Editing a minibinder against a SUI1 domain

The starting design is a helical minibinder of 85 residues, rich in glutamate, with no reliably predicted way of sitting on its target, a SUI1 domain-containing protein from Acidobacteriota. All structures and binding effects here are model predictions, and experiments might show otherwise.

Target sequence: MHARDNSRTVYSTAAGRTCPRCGWPARDCKCSSPAEDAVPARPVAKLRIEKKARGGKAVTVVDGLPRNSAFLRELSQELKRACGTGGSVFETGVEVQGDMRERVRAILLEKGFIVKGG

Starting binder: PSRREIERIAREVIYYGWELPYEELDRLLEEYGFSEKYIERVYDYIEEIFPKYAGAEDAEDILSRMSREDLERLLEIIREALENQ

Predicted structure:
Amino acid sequence: MHARDNSRTVYSTAAGRTCPRCGWPARDCKCSSPAEDAVPARPVAKLRIEKKARGGKAVTVVDGLPRNSAFLRELSQELKRACGTGGSVFETGVEVQGDMRERVRAILLEKGFIVKGG
Amino acid sequence: PSRREIERIAREVIYYGWELPYEELDRLLEEYGFSEKYIERVYDYIEEIFPKYAGAEDAEDILSRMSREDLERLLEIIREALENQ
């Protein structure tokens, strides 16, 4: 049976010779990029509604999330698919068009998030 | 405005509406000279139409799946917006 998880190895058998974060030799490490947040097992999400754009269109905002671009992009894509609406990512969260608070809350709770606000 | 130009703008509207923040869609429509009335009609169209394509992976998926009727409605909004500047 195929495992479909994205297992992450945090060490290498050549420990001490390469940086585990960037893969360069330890003395030539290129880890000058800002570190992204670790994603906790049960992320906290702060849910709110905002009015944006011309005409004051409602936007559902999920904020307070880890500053982790892959996590935020994946969550954004999932919410957009589920809600049938557009949306985007910002540094600490995601937003979807429309007042989707009820549906977004349900999705986040199903995924194990701790959801505040709304 | 030519049919080709209107179709290009329609693709941009779908892309910006699905993929980018609303502020970017505002800038796009303002650059094309849309009045506030037509900008609001584009947003209303998006709110009506996008739920019909729930499950879409990205804007290209929506574009490939859009019915002719839904596309023609967007093209007409854009045509009117360009003609009433």

Each round applies a pair of edits to the incumbent, the best design so far. Edited positions always belong to the binder.

Round 1 makes P21S, in a loop, and E23D, in helix 2. Without a settled pose, neither old residue has a known partner. Under these edits the predicted interaction is essentially undisturbed. A more flexible loop residue and a shorter acid still leave the binder unplaced, and the starting design remains the incumbent.

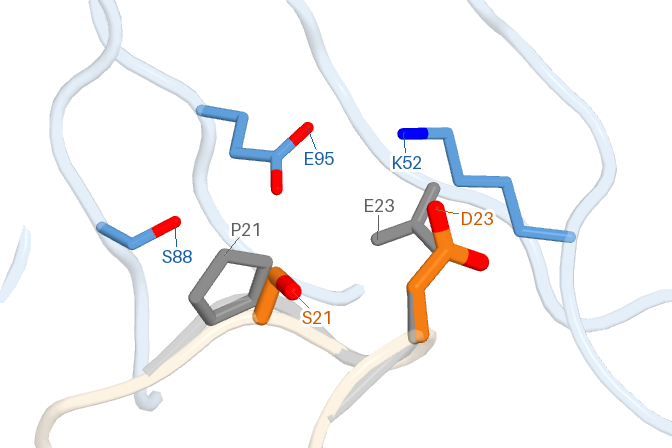
P21S and E23D with target K52, S88 and E95, old side chains in gray, new ones in orange and target residues in blue. Each close-up shows one of several predicted models, with close polar atoms joined by dashes; the text follows the consensus of the predictions, so the two can differ.

Round 2 pairs P21N with A54V, both at loop positions without established contacts. The modelled interaction suffers. The variant has no dependable pose either, so contacts cannot explain the loss, and the edits are dropped.

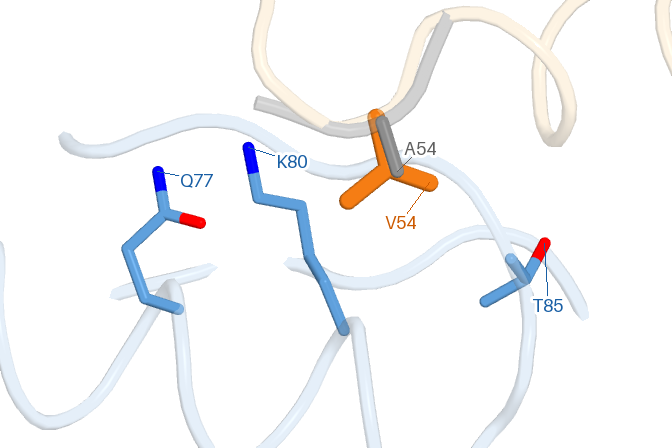
A54V with target Q77, K80 and T85.

Round 3 tries W18E in helix 1 and E57T in a loop, again with no known partners. Against the incumbent, the prediction is worse. No pose emerges. Trading a large aromatic ring for an acid may remove useful packing surface, though E57T could equally be responsible.

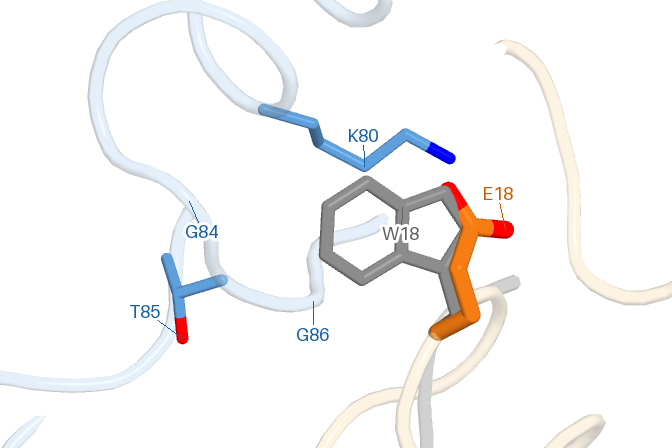
W18E with target K80, G84, T85 and G86.

Round 4 makes E19Y in helix 1 and Y43W in helix 3, neither yet placed against the target. The pair makes predicted binding weaker. The added aromatic bulk brings no settled pose, and the cause of the decline stays open.

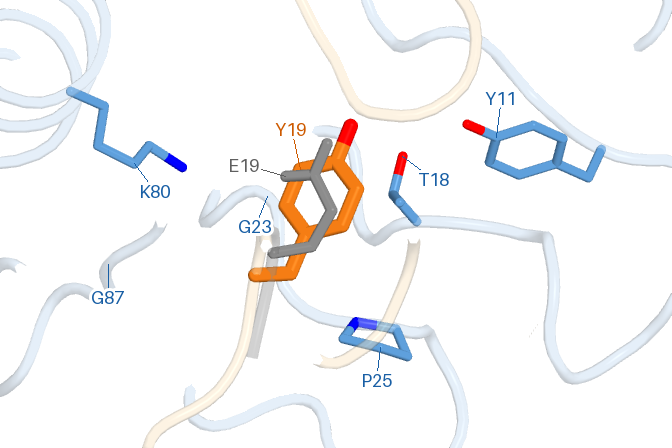
E19Y with target residues including K80 and G87.

Round 5 combines Y22H in helix 2 with I46K in helix 3, whose contacts are likewise unknown. The computed verdict is an impaired binder, still unplaced. Lysine in place of a hydrophobic residue might disturb the packing of the helices, but that is only an inference.

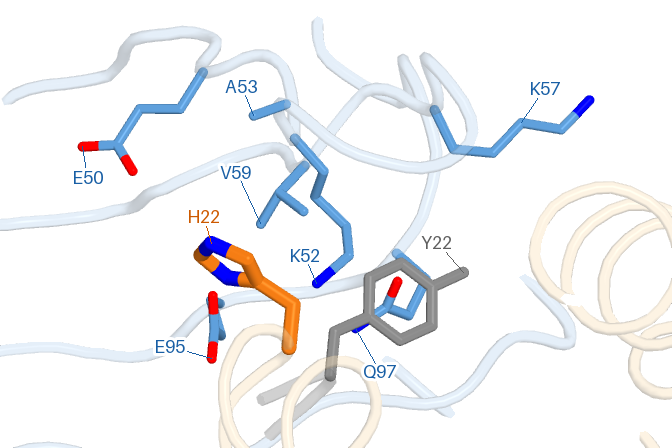
Y22H with target residues including K52, A53, K57 and V59.

Round 6 makes E23N and E57R, replacing acids with no assigned partners in helix 2 and a loop. With these edits the modelled interaction is about the same. The shift toward positive charge produces no reliable pose, and the starting design stays.

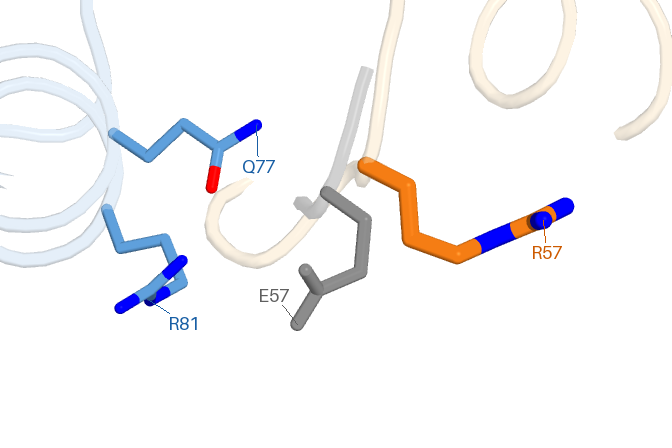
E57R with target Q77 and R81.

Round 7 makes L20M, in the loop after helix 1, and E47Q, in helix 3. Neither old residue has a defined contact. The predicted interaction benefits, and a credible pose appears. M20 grazes target G87, S88 and Q97, while Q47 lightly meets target K57. Such faint contacts hardly explain the gain. Methionine's flexibility or glutamine's neutral amide may help the surfaces fit, but the two cannot be separated. Both edits enter the new incumbent.

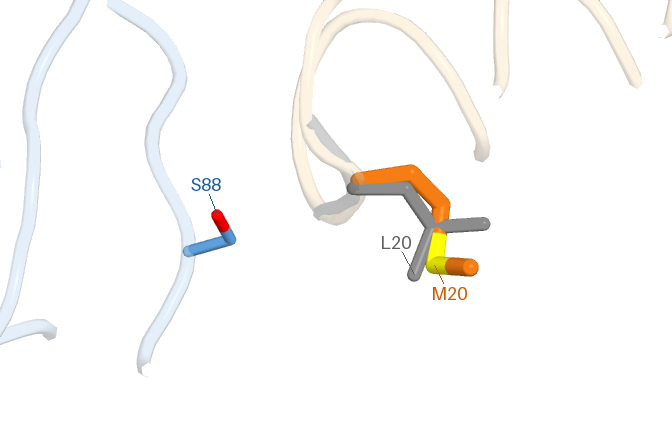
L20M with target S88.

Round 8 makes Y22S and P51E. Binder Y22 lies against target A53, K57, V59 and Q97, while P51, in helix 3, only brushes target G84. Compared with the incumbent, the prediction is better. The pose shifts, and S22 forms a hydrogen bond involving backbone with target E95, while E51 still just grazes G84. Binder Q47 gains hydrogen bonds to target T85 and the backbone of G84, and binder F50 settles on target G86. Binder W18 loses its packing on G84, and binder E40 its salt bridge to target K57.

The likely gain is a better seat for helix 3 on the target's G84 to G86 loop. Removing a proline may relax that helix, or the smaller serine may permit the shift. Both edits are carried forward.

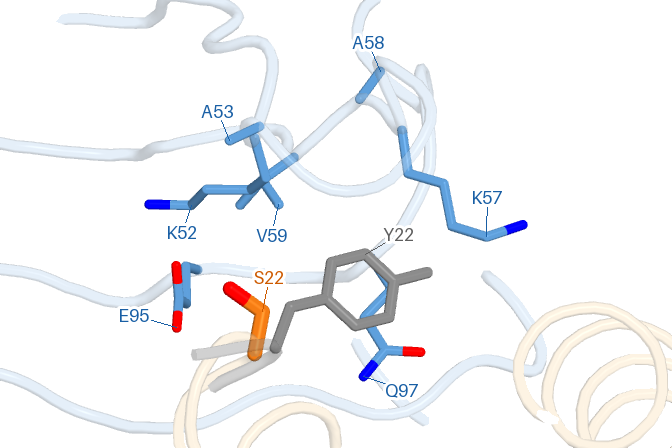
Y22S with target residues including A53, K57, V59, E95 and Q97.

Round 9 tries P21Y and D26E. Binder P21 lightly touches target S88 and E95, and D26, in helix 2, has no lasting contact. The pair makes predicted binding much weaker, and the pose is no longer dependable. Tyrosine may be too bulky here, or the loop may need proline's rigidity, although D26E is not cleared.

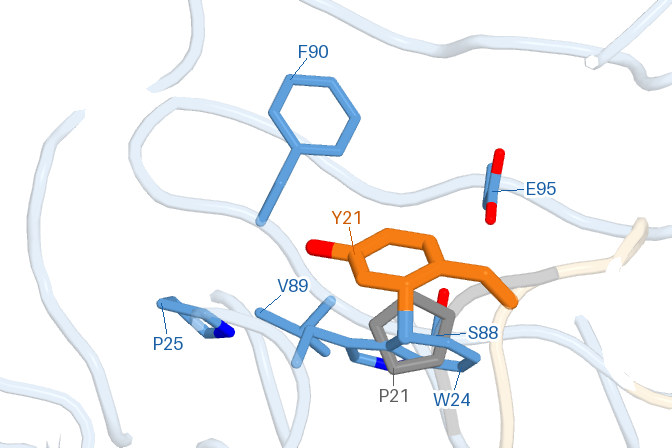
P21Y with target residues including S88, F90 and E95.

Round 10 makes E19W and M20Q. Binder E19 skims target K80, G87 and S88, and M20 skims S88. The computed verdict is a badly impaired binder with no settled pose. The edits remove an acid near a target lysine and make a hydrophobic loop residue polar. Either could matter, since a light contact does not mean that a position is free to vary.

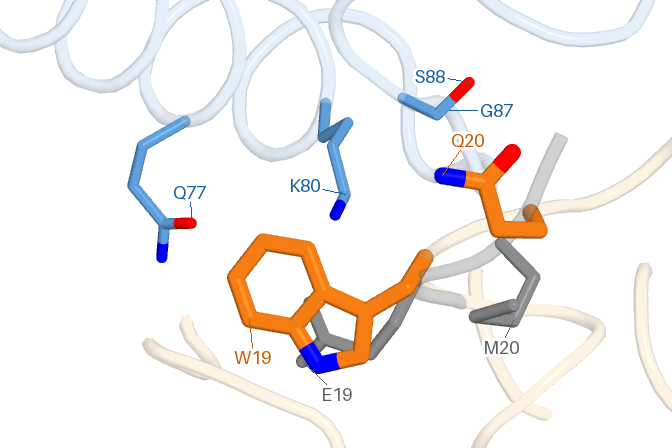
E19W and M20Q with target Q77, K80, G87 and S88.

Round 11 pairs I6L with S22Y. Binder I6, in helix 1, makes no steady contact, and S22 has its backbone hydrogen bond with target E95. After these edits the predicted interaction is about as strong as before. L6 stays off the interface, while Y22 rests on target K57, V59 and Q97. The pose shifts, giving salt bridges from binder E23 to target K52 and from binder E40 to target K57, but F50 loses its packing on target G86. Gains and losses plausibly cancel, and the round 8 design stays.

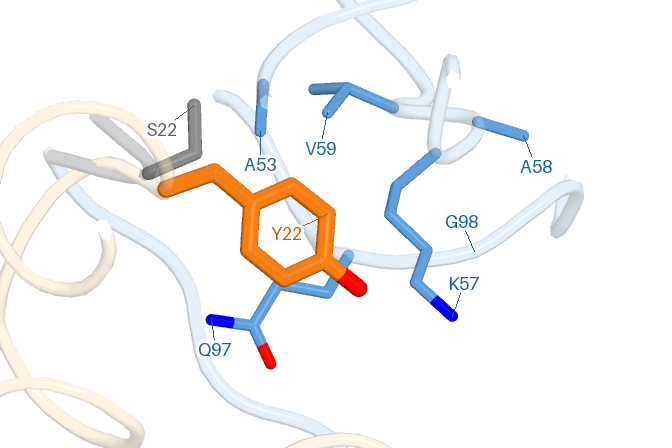
S22Y with target residues including A53, K57, V59 and Q97.

Round 12 makes S22D and E51L, at the positions that bond with target E95 and graze target G84. The modelled interaction suffers greatly, and the binder loses its defined placement. Aspartate near E95 could be repelled, while leucine gives up a charge suited to a largely basic surface. Neither explanation is tested alone.

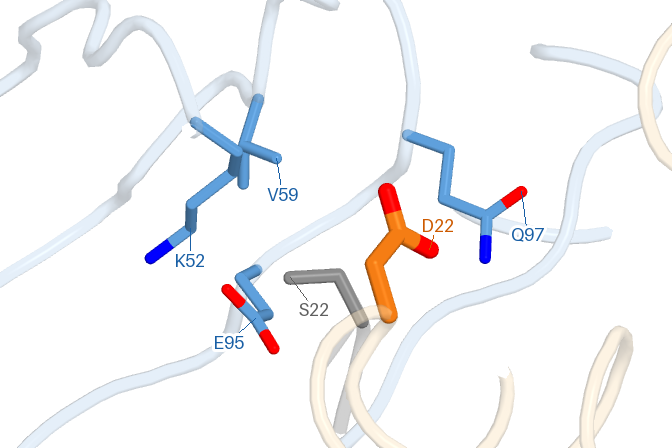
S22D with target K52, V59, E95 and Q97.

Round 13 makes F50L and A54K. Binder F50 rests on target T85 and G86, and A54 brushes target R81 and G84. Against the incumbent, the prediction is far worse, with no reliable pose. Glycine has no side chain, so it exposes backbone that a flat ring can cover, and branched leucine probably fits less well. A lysine near R81 may add repulsion.

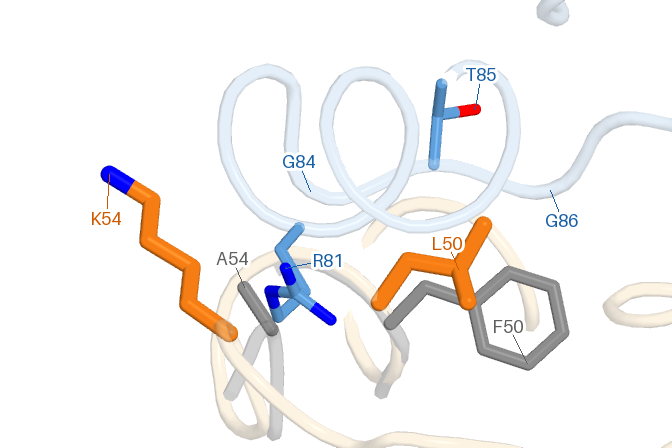
F50L and A54K with target R81, G84, T85 and G86.

Round 14 combines F50L with D58Y, changing the ring over target T85 and G86 and a loop residue with no lasting contact. The pair makes predicted binding much weaker, and the pose again dissolves. A similar loss with a different companion edit points toward F50L.

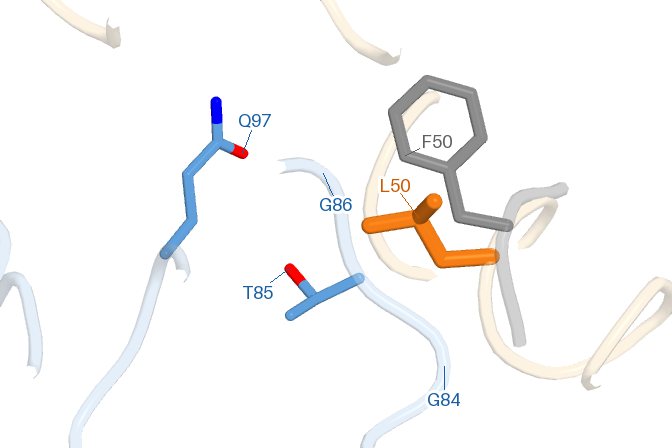
F50L with target G84, T85, G86 and Q97.

Round 15 tries E19G and F50Y, at the acid skimming target K80, G87 and S88 and the ring covering T85 and G86. The computed verdict is a severely impaired binder that cannot be placed with confidence. Tyrosine keeps the ring, but its hydroxyl may lack room. Glycine removes the charge and tends to destabilize helices, so this round cannot show that tyrosine alone is harmful.

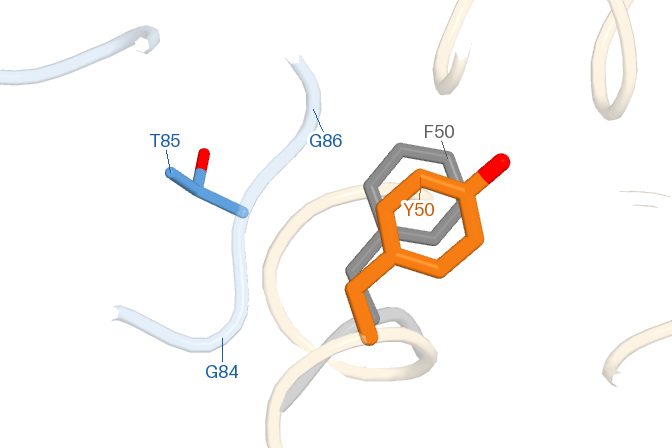
F50Y with target G84, T85 and G86.

Round 16 makes E40Q and F50L. Binder E40, in helix 3, has no steady partner in the incumbent, while F50 lies on target T85 and G86. Due to these edits, the predicted interaction is deeply undermined, and no pose holds. Leucine has now accompanied a large loss with three different companions, which strongly suggests that the phenylalanine matters.

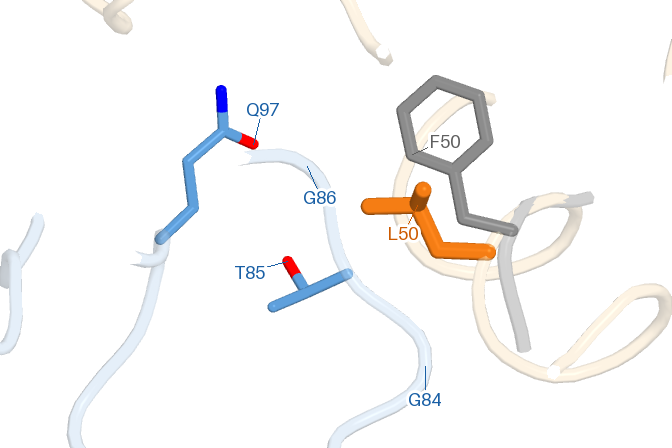
F50L shown with target G84, T85, G86 and Q97.

Round 17 makes E51M and A54P. Both old residues lightly meet target G84, and A54 also reaches R81. The modelled interaction suffers heavily, leaving no trustworthy pose. As in round 12, a hydrophobic residue replaces the acid at 51, but proline could also distort the loop after helix 3. The incumbent is unchanged.

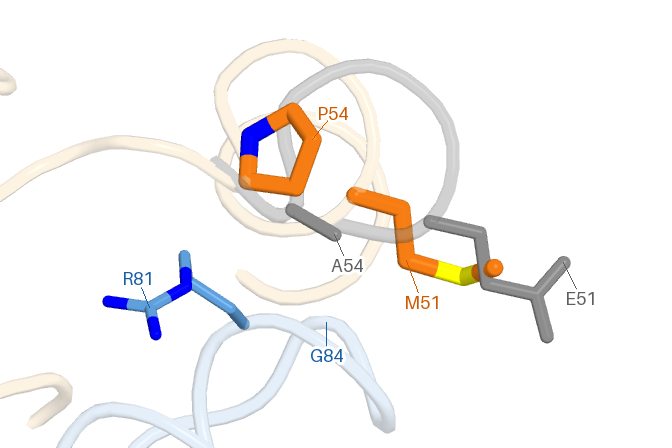
E51M and A54P with target R81 and G84.

Round 18 pairs S22Y with E30R, both in helix 2. Binder S22 has its backbone hydrogen bond with target E95, and E30 has no lasting contact. Compared with the incumbent, the prediction is far better, and both edits are kept. Y22 lies on target A53 and K57. Binder E23 gains packing and a salt bridge with target K52, and binder D26 meets target A53, while Q47 gives up its hydrogen bond to the G84 backbone.

Helix 2 now engages the target while F50 keeps its seat, which may be the advantage over round 11. That round also had S22Y, with I6L, and brought no clear gain, so tyrosine alone cannot be credited. Yet R30 sits near target R54, a like charge, so its own contact does not explain the improvement. It might act indirectly, by easing repulsion among the acids of helix 2.

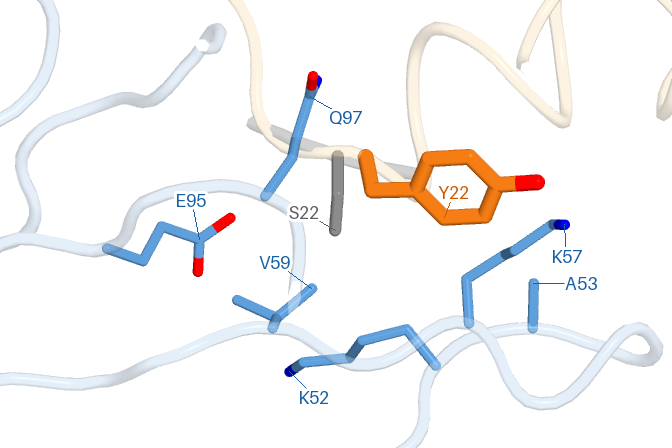
S22Y with target residues including K52, A53 and K57.

The round 18 design is the best overall, with a confidently modelled interface and far better predicted binding than the start. It carries L20M, E30R, E47Q and P51E, with position 22 back at its original tyrosine.

Final binder: PSRREIERIAREVIYYGWEMPYEELDRLLREYGFSEKYIERVYDYIQEIFEKYAGAEDAEDILSRMSREDLERLLEIIREALENQ

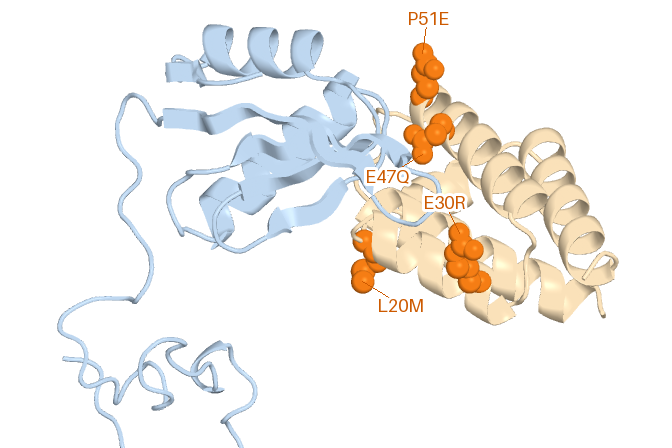
The final complex, with the target in pale blue, the binder in pale orange and side chains that differ from the start as orange spheres.

On this target, the predictions favor aromatic rings and hydrogen bonds along the exposed backbone from G84 to G87. Binder W18 and F50 both cover target T85 and G86, and W18 also leans on K80. Binder W18 and E51 bond backbone to backbone with target G87 and G84, respectively. The amide of binder Q47 bonds to target T85 and Q97, and further hydrogen bonds involving backbone link binder G17 to target Q97 and binder E57 to target Q77.

Around that center, the predictions favor acids facing lysines, with binder E19 at target K80 and binder E23 at target K52, although E23 also lies near the like-charged target E95. Binder Y22 and Y43 supply rings against target K57, Y22 and D26 cover target A53, and compact P21 rests on target S88. Methionine at binder position 20 and arginine at 30 belong to the favored design, though their roles remain unclear.

The predictions argue most firmly against leucine in place of F50. They also discourage removing the acid at 19, placing an acid at 22, adding bulk at 21, making 51 hydrophobic and replacing the small alanine at 54, although each of these was tried only alongside another edit.